# Interface mutations in a minibinder against a DUF4219 protein

The target is a DUF4219 domain-containing protein from asterids, and its sequence may represent a single domain.

Target sequence: MFSKEDYDDWKICMQAHLAALDDEMWVVITEGPLKIMKSNQAFAISNGEPQFLEKSRHEYTSEDKKKANLDNVARDILYKTLDKDKNMFSKIKTCATAKDIWEKLTQICEGSDETKECWGSGSARRRGSGRT

Starting design: SEEEREKMLQEMIDMDMFLFKLLEEGKKKYGIELDDSSKVKAVKRRKQAADGTQKMIDSGKYSEKTRFMLEIMKEVFLEGAKKIERSLQ

Predicted structure:
Amino acid sequence: MFSKEDYDDWKICMQAHLAALDDEMWVVITEGPLKIMKSNQAFAISNGEPQFLEKSRHEYTSEDKKKANLDNVARDILYKTLDKDKNMFSKIKTCATAKDIWEKLTQICEGSDETKECWGSGSARRRGSGRT
Amino acid sequence: SEEEREKMLQEMIDMDMFLFKLLEEGKKKYGIELDDSSKVKAVKRRKQAADGTQKMIDSGKYSEKTRFMLEIMKEVFLEGAKKIERSLQ
Repeated sequence: MFSKEDYDDWKICMQAHLAALDDEMWVVITEGPLKIMKSNQAFAISNGEPQFLEKSRHEYTSEDKKKANLDNVARDILYKTLDKDKNMFSKIKTCATAKDIWEKLTQICEGSDETKECWGSGSARRRGSGRT
Repeated sequence: SEEEREKMLQEMIDMDMFLFKLLEEGKKKYGIELDDSSKVKAVKRRKQAADGTQKMIDSGKYSEKTRFMLEIMKEVFLEGAKKIERSLQ
């Protein structure tokens, strides 16, 4: 079980490891699930229409499904790193996305301090799979 | 102490390899393609992470305790890169 001080060090360590792990995973953890977009045909003819719309799931190609599953991979990783701490796990088990889990962990770790120093690479904290 | 340093180093190497294993297992579980380029990229990313960690050390923004951990973390990424490179041979 980590103390608060050990948790702060764990967070710095985990952020570094996750950032080094995979570019797509880091994007998912920091920015949320990859959005699967299509052109909005109404954009050219309707005032105020957005240029792009998010696809419905029935519109997903095989490649789109793989992109959507990256969030599940990220959630699995985060769950398995935390499943020994029952109290923490219960707090994150209901989170819908890897980003939500990461933000919850950040909130719990911070208690009272700034979090802007997680990596020197210039990444902003915006804060962000599963089973088996 | 040097014993504490070695213990922390080994624990963090184990964490890095564990996370890489979880990534590979998770991608297989969800049908995401794995290939040799994935490992090559993982090596490059770890070398880049070591560089990024050095920049954090050089920034002077962190306590001595945290800088001690950052020095070890830099070594972890370099050792992780070596381990992954060996698995490609």

The binder has 89 residues and three helices. Helix 1 crosses target His17, Leu21, Val73 and Ile77, with Lys27 and Lys29 pairing with target Asp22 and Asp76. Helix 2 presents Arg45 to the target segment from Ala20 to Asp23, and helix 3 lies along the target helix from Asp9 to Ala20.

All structures and outcomes here are computed predictions, with no binding measured. Every mutation is in the binder, and each mutant is compared with the working design, the best up to that point.

## The periphery

Tyr62Asn changes a loop residue that has no steady target contact. Applied to the working design, it is predicted to be binding-neutral and is not kept. The asparagine also stays clear of the target, which probably explains the tie.

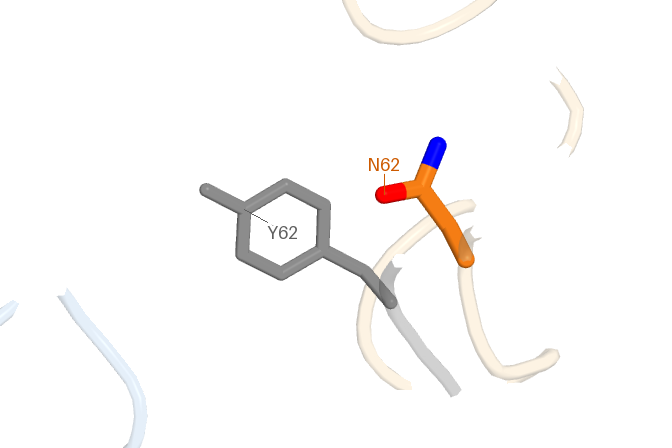
Tyr62Asn, with the old binder overlaid on the new pose and no target residue near enough to draw; close-ups show old side chains in gray, new ones in orange and target residues in blue. Throughout, dashed lines are the polar contacts of just the one model drawn; the text counts only contacts that most of the models share.

Ser38Tyr replaces a helix 2 residue that likewise lacks steady contact. Against the working design, it likely wins on binding and is carried forward. The tyrosine makes no steady contact either, although binder Tyr30 gains a hydrogen bond to target Asp76. Any benefit appears to be indirect.

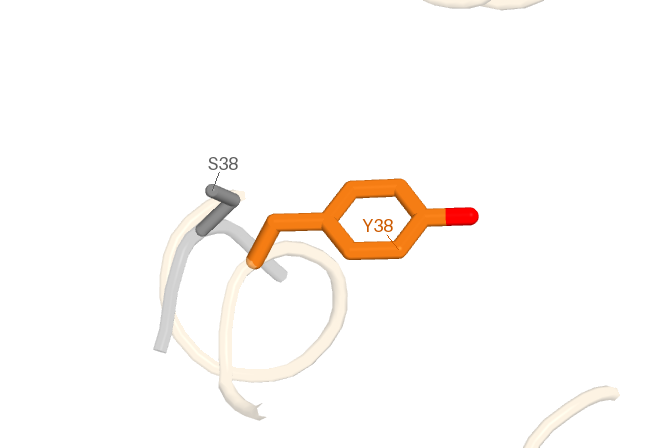
Ser38Tyr, with no target residue near enough to draw.

## Around target Leu21 and Asp23

Arg45Trp replaces the helix 2 arginine, which packs against target Ala20, Leu21 and Asp22, hydrogen-bonds to the Leu21 backbone and forms a salt bridge with Asp23. Against the target, this form is predicted to perform far worse than the working design. Tryptophan rests on target Ala20, Asp22 and Asp23 and bonds to the Ala19 backbone, but cannot supply the salt bridge. Binder Ser63 and Thr66 also lose hydrogen bonds to target Glu5, suggesting that the disturbance spreads.

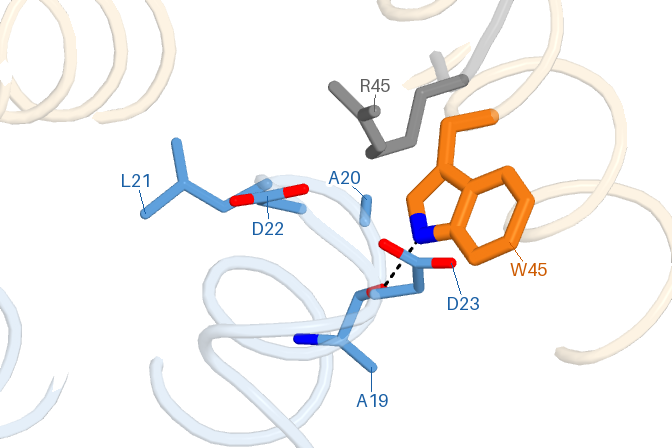
Arg45Trp beside target Ala19 through Asp23.

Leu23Phe enlarges a helix 1 residue that touches target Leu21, Asp22 and Ile77. It is modelled as binding-neutral and is not retained. The ring reaches target Met25 but leaves Ile77, while binder Leu19 and Arg45 lose packing and a hydrogen bond, respectively, at target Leu21. Gains and losses may cancel.

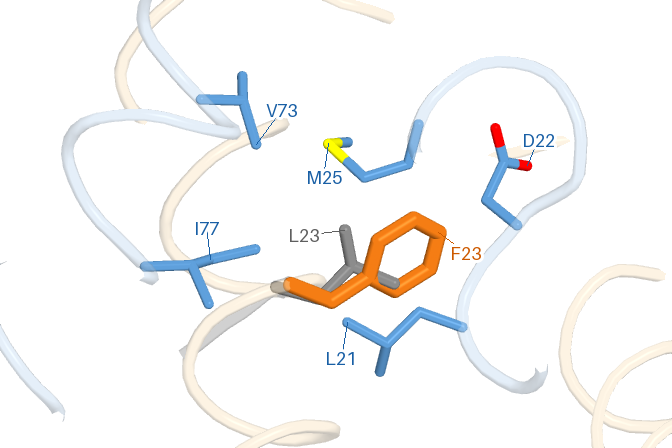
Leu23Phe among target Leu21, Asp22, Met25, Val73 and Ile77.

The next mutant combines Leu23Phe and Arg45Tyr with Leu22Phe, at a helix 1 position that rests on target Ile77 and Lys80. It likely loses on binding to the working design. Phe22 adds target Asp76 to its contacts and Phe23 adds Met25 and Val73, but Tyr45 offers only packing. The wider hydrophobic contact may not repay the lost polar bonds, although no mutation is isolated here.

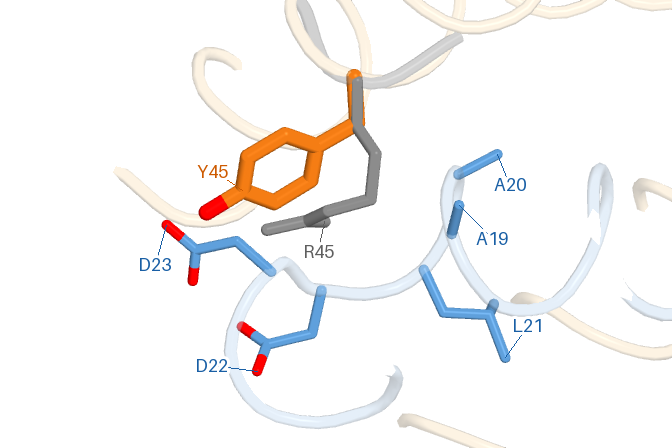
Arg45Tyr near target Ala19 through Asp23, with the old binder overlaid on the new pose.

Phe20Trp, Arg45Gln and Met56Gln are applied together; Phe20 in helix 1 grazes target Leu21, and Met56 in helix 2 packs against target Ile12. This form is predicted to perform worse than the working design. The pose shifts, Trp20 remains marginal, Gln56 leaves target Ile12, and Gln45 has just a hydrogen bond to target Asp23. Helix 3 and the preceding loop lose bonds to target Glu5 and Asp6. Lost charge and lost packing could both contribute.

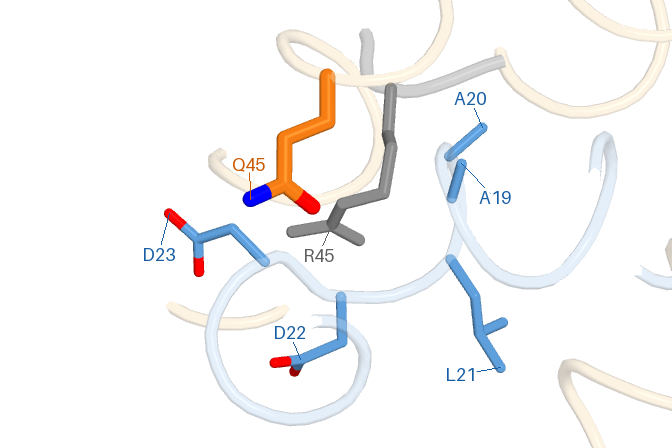
Arg45Gln beside target Ala19 through Asp23.

Arg45Tyr alone changes the partner of target Asp23 and the Leu21 backbone. Applied to the working design, it disfavors predicted binding. The ring lies against target Ala20, Asp22 and Asp23 without either polar bond, and binder Lys65 loses its salt bridge to target Asp9. Aromatic packing seems a poor substitute for a positive charge beside these aspartates.

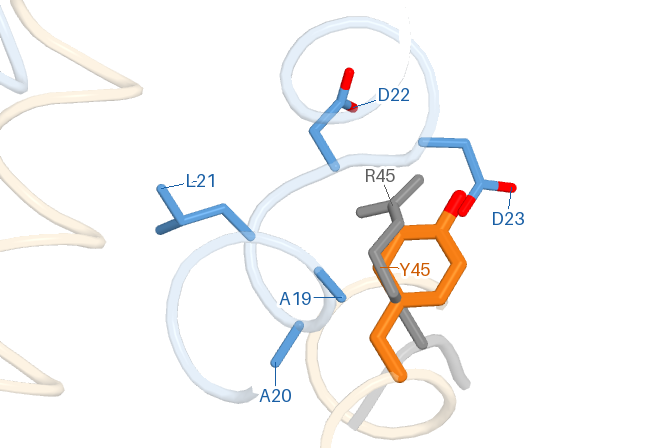
Arg45Tyr as a single mutation, beside target Ala19 through Asp23.

Phe20Val, Leu22Ser and Arg45Asn shrink side chains facing target Leu21, Ile77 and Lys80, and Asp23, respectively. The mutant likely ties on binding and is not adopted. Val20 still skims target Leu21, Ser22 keeps Ile77, and Asn45 touches Ala20 and hydrogen-bonds to Asp23. Binder Phe18 and Glu25 engage target Lys80, and binder Met73 reaches target His17. These gains may compensate for the arginine, so the tie does not establish asparagine as its equal.

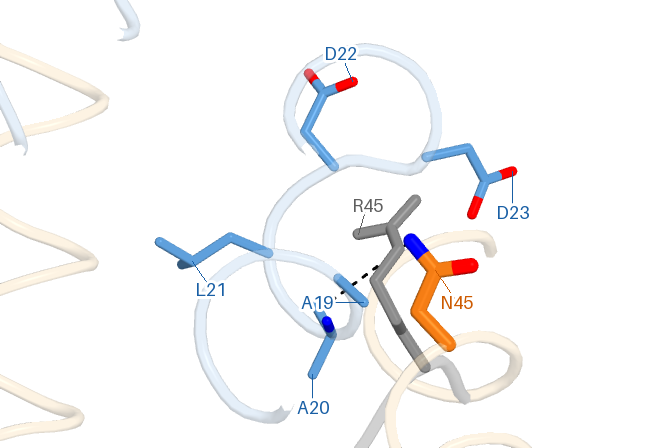
Arg45Asn beside target Ala19 through Asp23.

## Helix 1 along the target's Lys66 to Lys80 face

Lys27Met replaces a lysine that forms a salt bridge with target Asp22 and packs against Val73. The methionine form is predicted to outperform the working design and takes its place. Met27 only brushes target Asp22, Lys66, Leu70 and Val73, while binder Glu25 gains a salt bridge to target Lys80. An uncharged chain may suit this partly hydrophobic site near a target lysine, but such light contacts leave the explanation uncertain.

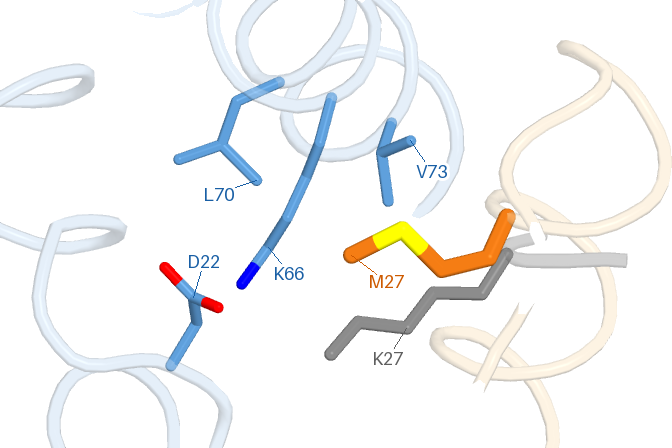
Lys27Met near target Asp22, Lys66, Leu70 and Val73.

Glu25Lys reverses the charge of the residue now paired with target Lys80. Its predicted effect on binding is neutral, and Glu25 stays. The lysine makes no steady contact, which suggests that the salt bridge contributes little, as is common for exposed ion pairs.

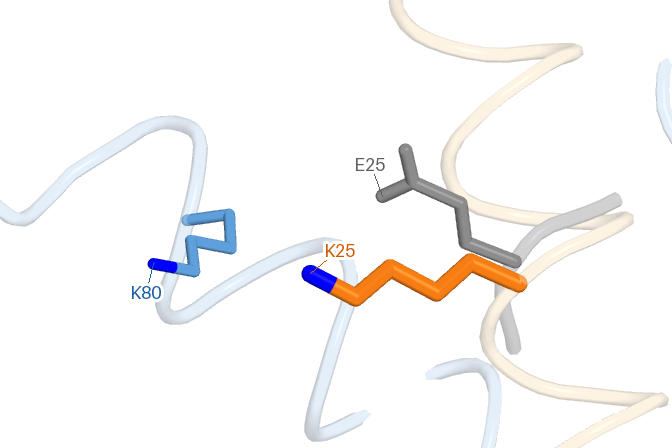
Glu25Lys with target Lys80.

Leu23Ile alters the branching of a residue that now packs against target Leu21. Against the working design, it likely loses on binding by a wide margin. No reliable pose emerges, so contacts cannot explain the result. Branching next to the backbone may fit this helical site less well than leucine or phenylalanine, which branch farther out.

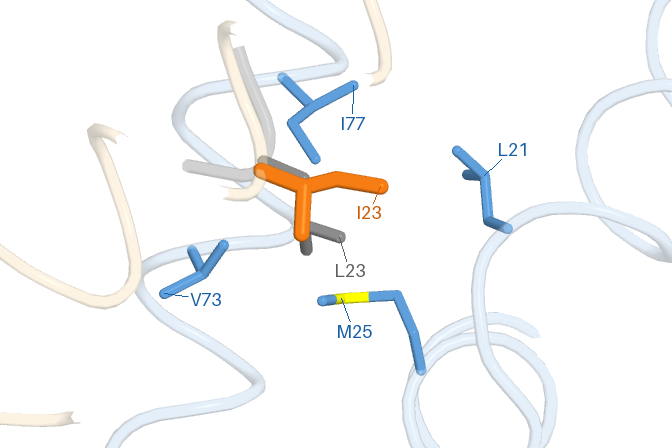
Leu23Ile with target Leu21, Met25, Val73 and Ile77.

## Along the target's Asp6 to Asp23 stretch

Arg45Asn returns with two helix 3 mutations, Thr66Phe and Leu70Asn. Thr66 hydrogen-bonds to target Asp9, and Leu70 grazes target Ile12. The modelled complex performs worse than the working design. Asn45 has only a hydrogen bond to target Asp23, Phe66 trades its bond for packing on Ile12, and Asn70 makes no steady contact. Binder Met69 also leaves target Asp9 and Ile12. Weakening two polar sites at once is a plausible cause.

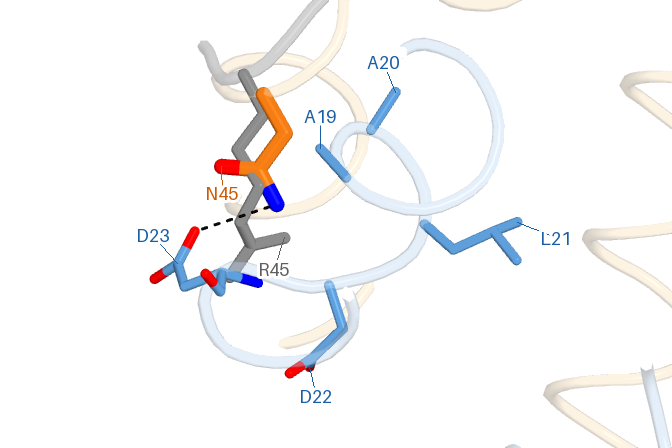
Arg45Asn from the mutant with Thr66Phe and Leu70Asn, beside target Ala19 through Asp23.

Arg45Glu reverses the charge that pairs with target Asp23. Applied to the working design, it strongly disfavors predicted binding. The glutamate sits close to that aspartate, the pose shifts, and salt bridges to target Asp6 and Lys80 disappear. Repulsion between like charges is the probable reason.

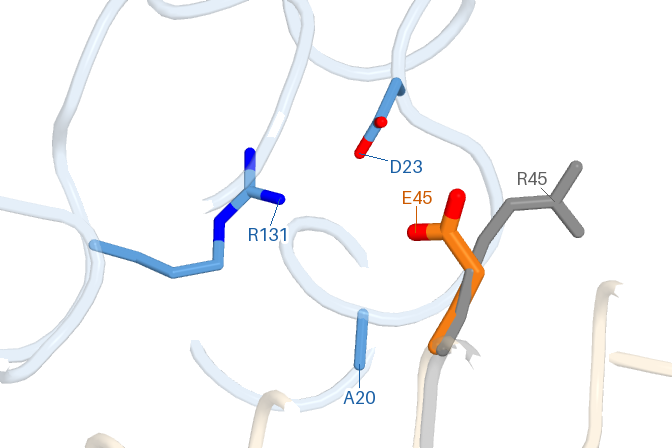
Arg45Glu with target Ala20, Asp23 and Arg131, with the old binder overlaid on the new pose.

Leu19Val and Tyr62Lys accompany Arg45Tyr; Leu19 in helix 1 packs against target His17 and Leu21, and Tyr62 now skims target Ile12. This mutant likely loses heavily on binding. Val19 retains only target Leu21, Lys62 has no steady contact, and Tyr45 again packs without polar bonds. Binder Lys65 loses its salt bridges to target Asp6 and Asp9. The shorter valine may compound the cost of the tyrosine, but the effects cannot be separated.

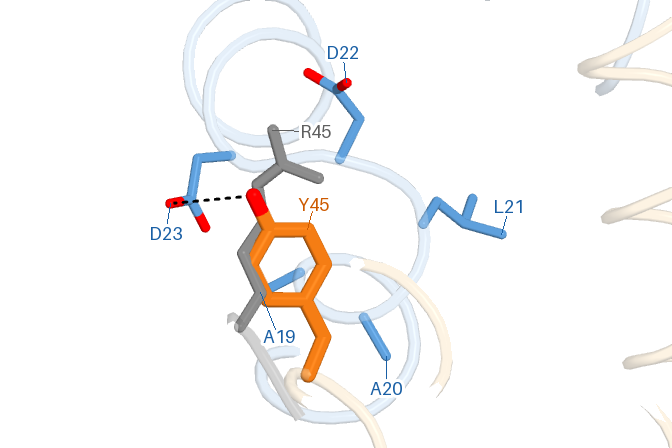
Arg45Tyr from the mutant with Leu19Val and Tyr62Lys, beside target Ala19 through Asp23.

## Around target His17 and Val73

Asp16Thr changes a helix 1 residue lying against target His17. This form is predicted to perform on a par with the working design and is not kept. Threonine adds a hydrogen bond to the histidine, and binder Met15 reaches target Cys13 and Met14. Binder Leu19 and Tyr30 lose packing on target Leu21 and Asp76, which may offset those gains.

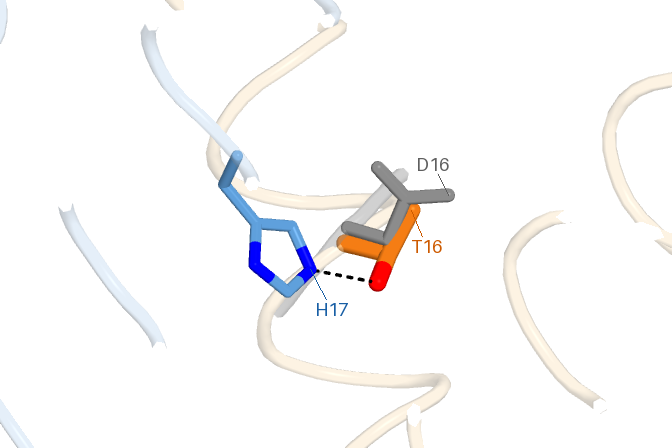
Asp16Thr with target His17.

Leu23Phe, Lys39Tyr and Met73Glu are introduced together. Leu23 touches target Leu21, Lys39 in helix 2 has no steady contact, and Met73 in helix 3 packs against target Cys13 and Ala16. The combination favors predicted binding, and all three mutations are carried forward.

Phe23 now spans target Leu21, Asp22, Met25, Leu70, Val73 and Ile77, while Tyr39 stays off the interface. Glu73 keeps target Cys13 and hydrogen-bonds to His17, as does binder Asp16. A better-filled hydrophobic patch and acidic partners for the histidine are both plausible benefits. No single mutation can be credited, and Leu23Phe alone was neutral in an earlier background.

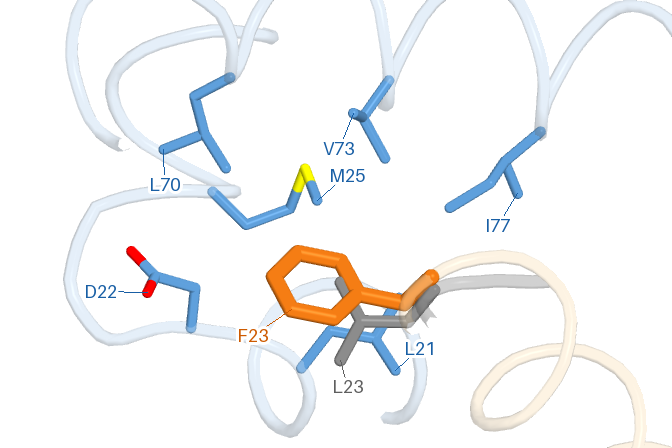
Leu23Phe among target Leu21, Asp22, Met25, Leu70, Val73 and Ile77.

Asp16Asn removes the charge from a residue that now packs against and hydrogen-bonds to target His17. It likely ties on binding, and Asp16 stays. Asparagine makes only slight contact with the histidine, while binder Leu19 moves against it. The bond from position 16 appears dispensable, perhaps because binder Glu73 supplies another.

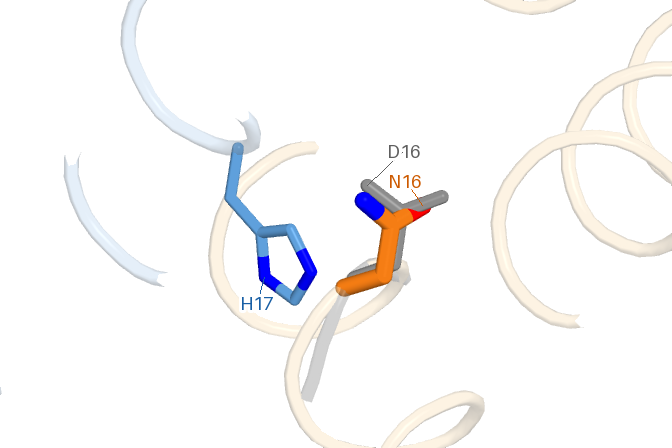
Asp16Asn with target His17.

Met27Tyr enlarges a helix 1 residue now resting on target Lys66 and Val73. The tyrosine form is predicted to match the working design and is not adopted. It adds packing on target Asn69 and Leu70 and a hydrogen bond to the Lys66 backbone. However, binder Tyr30 loses target Val73 and Asp76, and binder Arg46 loses its bond to the target Ala20 backbone. The ring seems to gain contact at the expense of other residues.

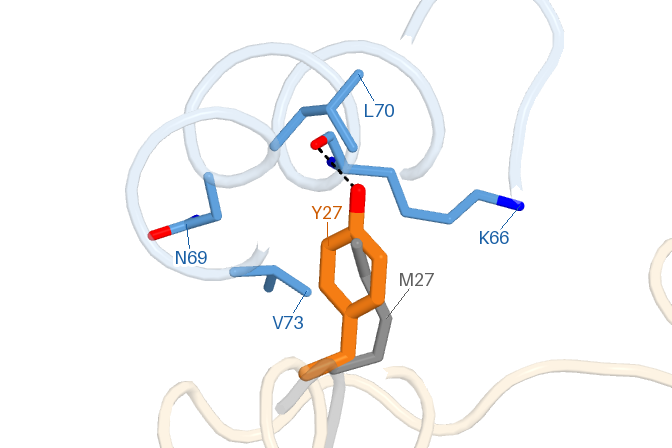
Met27Tyr among target Lys66, Asn69, Leu70 and Val73.

## The final interface

The best design carries Leu23Phe, Lys27Met, Ser38Tyr, Lys39Tyr and Met73Glu. It is predicted to bind far better than the starting design, and its interface is modelled with confidence. Tyr38, initially without steady contact, now hydrogen-bonds to the target Leu21 backbone.

Final design: SEEEREKMLQEMIDMDMFLFKLFEEGMKKYGIELDDSYYVKAVKRRKQAADGTQKMIDSGKYSEKTRFMLEIEKEVFLEGAKKIERSLQ

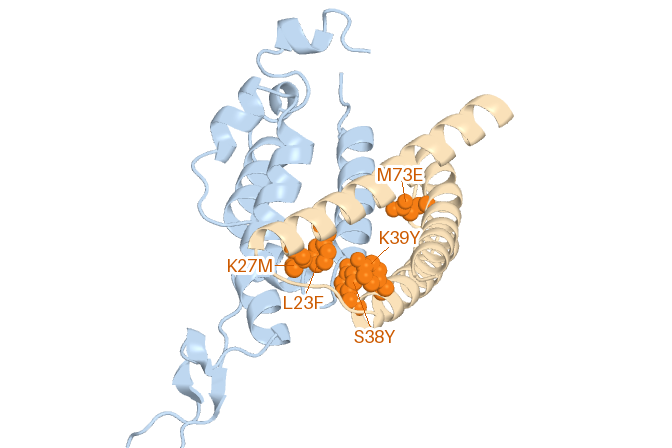
The final complex, with the target in pale blue, the binder in pale orange and side chains that differ from the start as orange spheres.

The predictions most clearly favor arginine at binder position 45, where it pairs with target Asp23 and bonds to the Ala20 and Leu21 backbone. Aromatic and acidic replacements are disfavored, and a neutral amide breaks even only alongside other changes.

On the hydrophobic patch formed by target Leu21, Met25, Leu70, Val73 and Ile77, they favor phenylalanine or leucine at binder position 23 and argue strongly against isoleucine. Position 27 is better uncharged, with methionine and tyrosine comparable. Binder Leu22 and Tyr30 extend the packing along this face.

Toward target His17, the favored design offers Glu73, though its separate value is untested, and packs Phe77 alongside. Binder Ser63, Lys65 and Thr66 provide hydroxyl groups and a positive charge for target Glu5, Asp6 and Asp9, and losing these bonds often accompanies poorer predictions. Binder positions 16, 25 and 62 tolerate the single substitutions tried. Overall, the predictions favor close hydrophobic fit with these polar pairings intact, and give little reward for bulk that displaces existing contacts.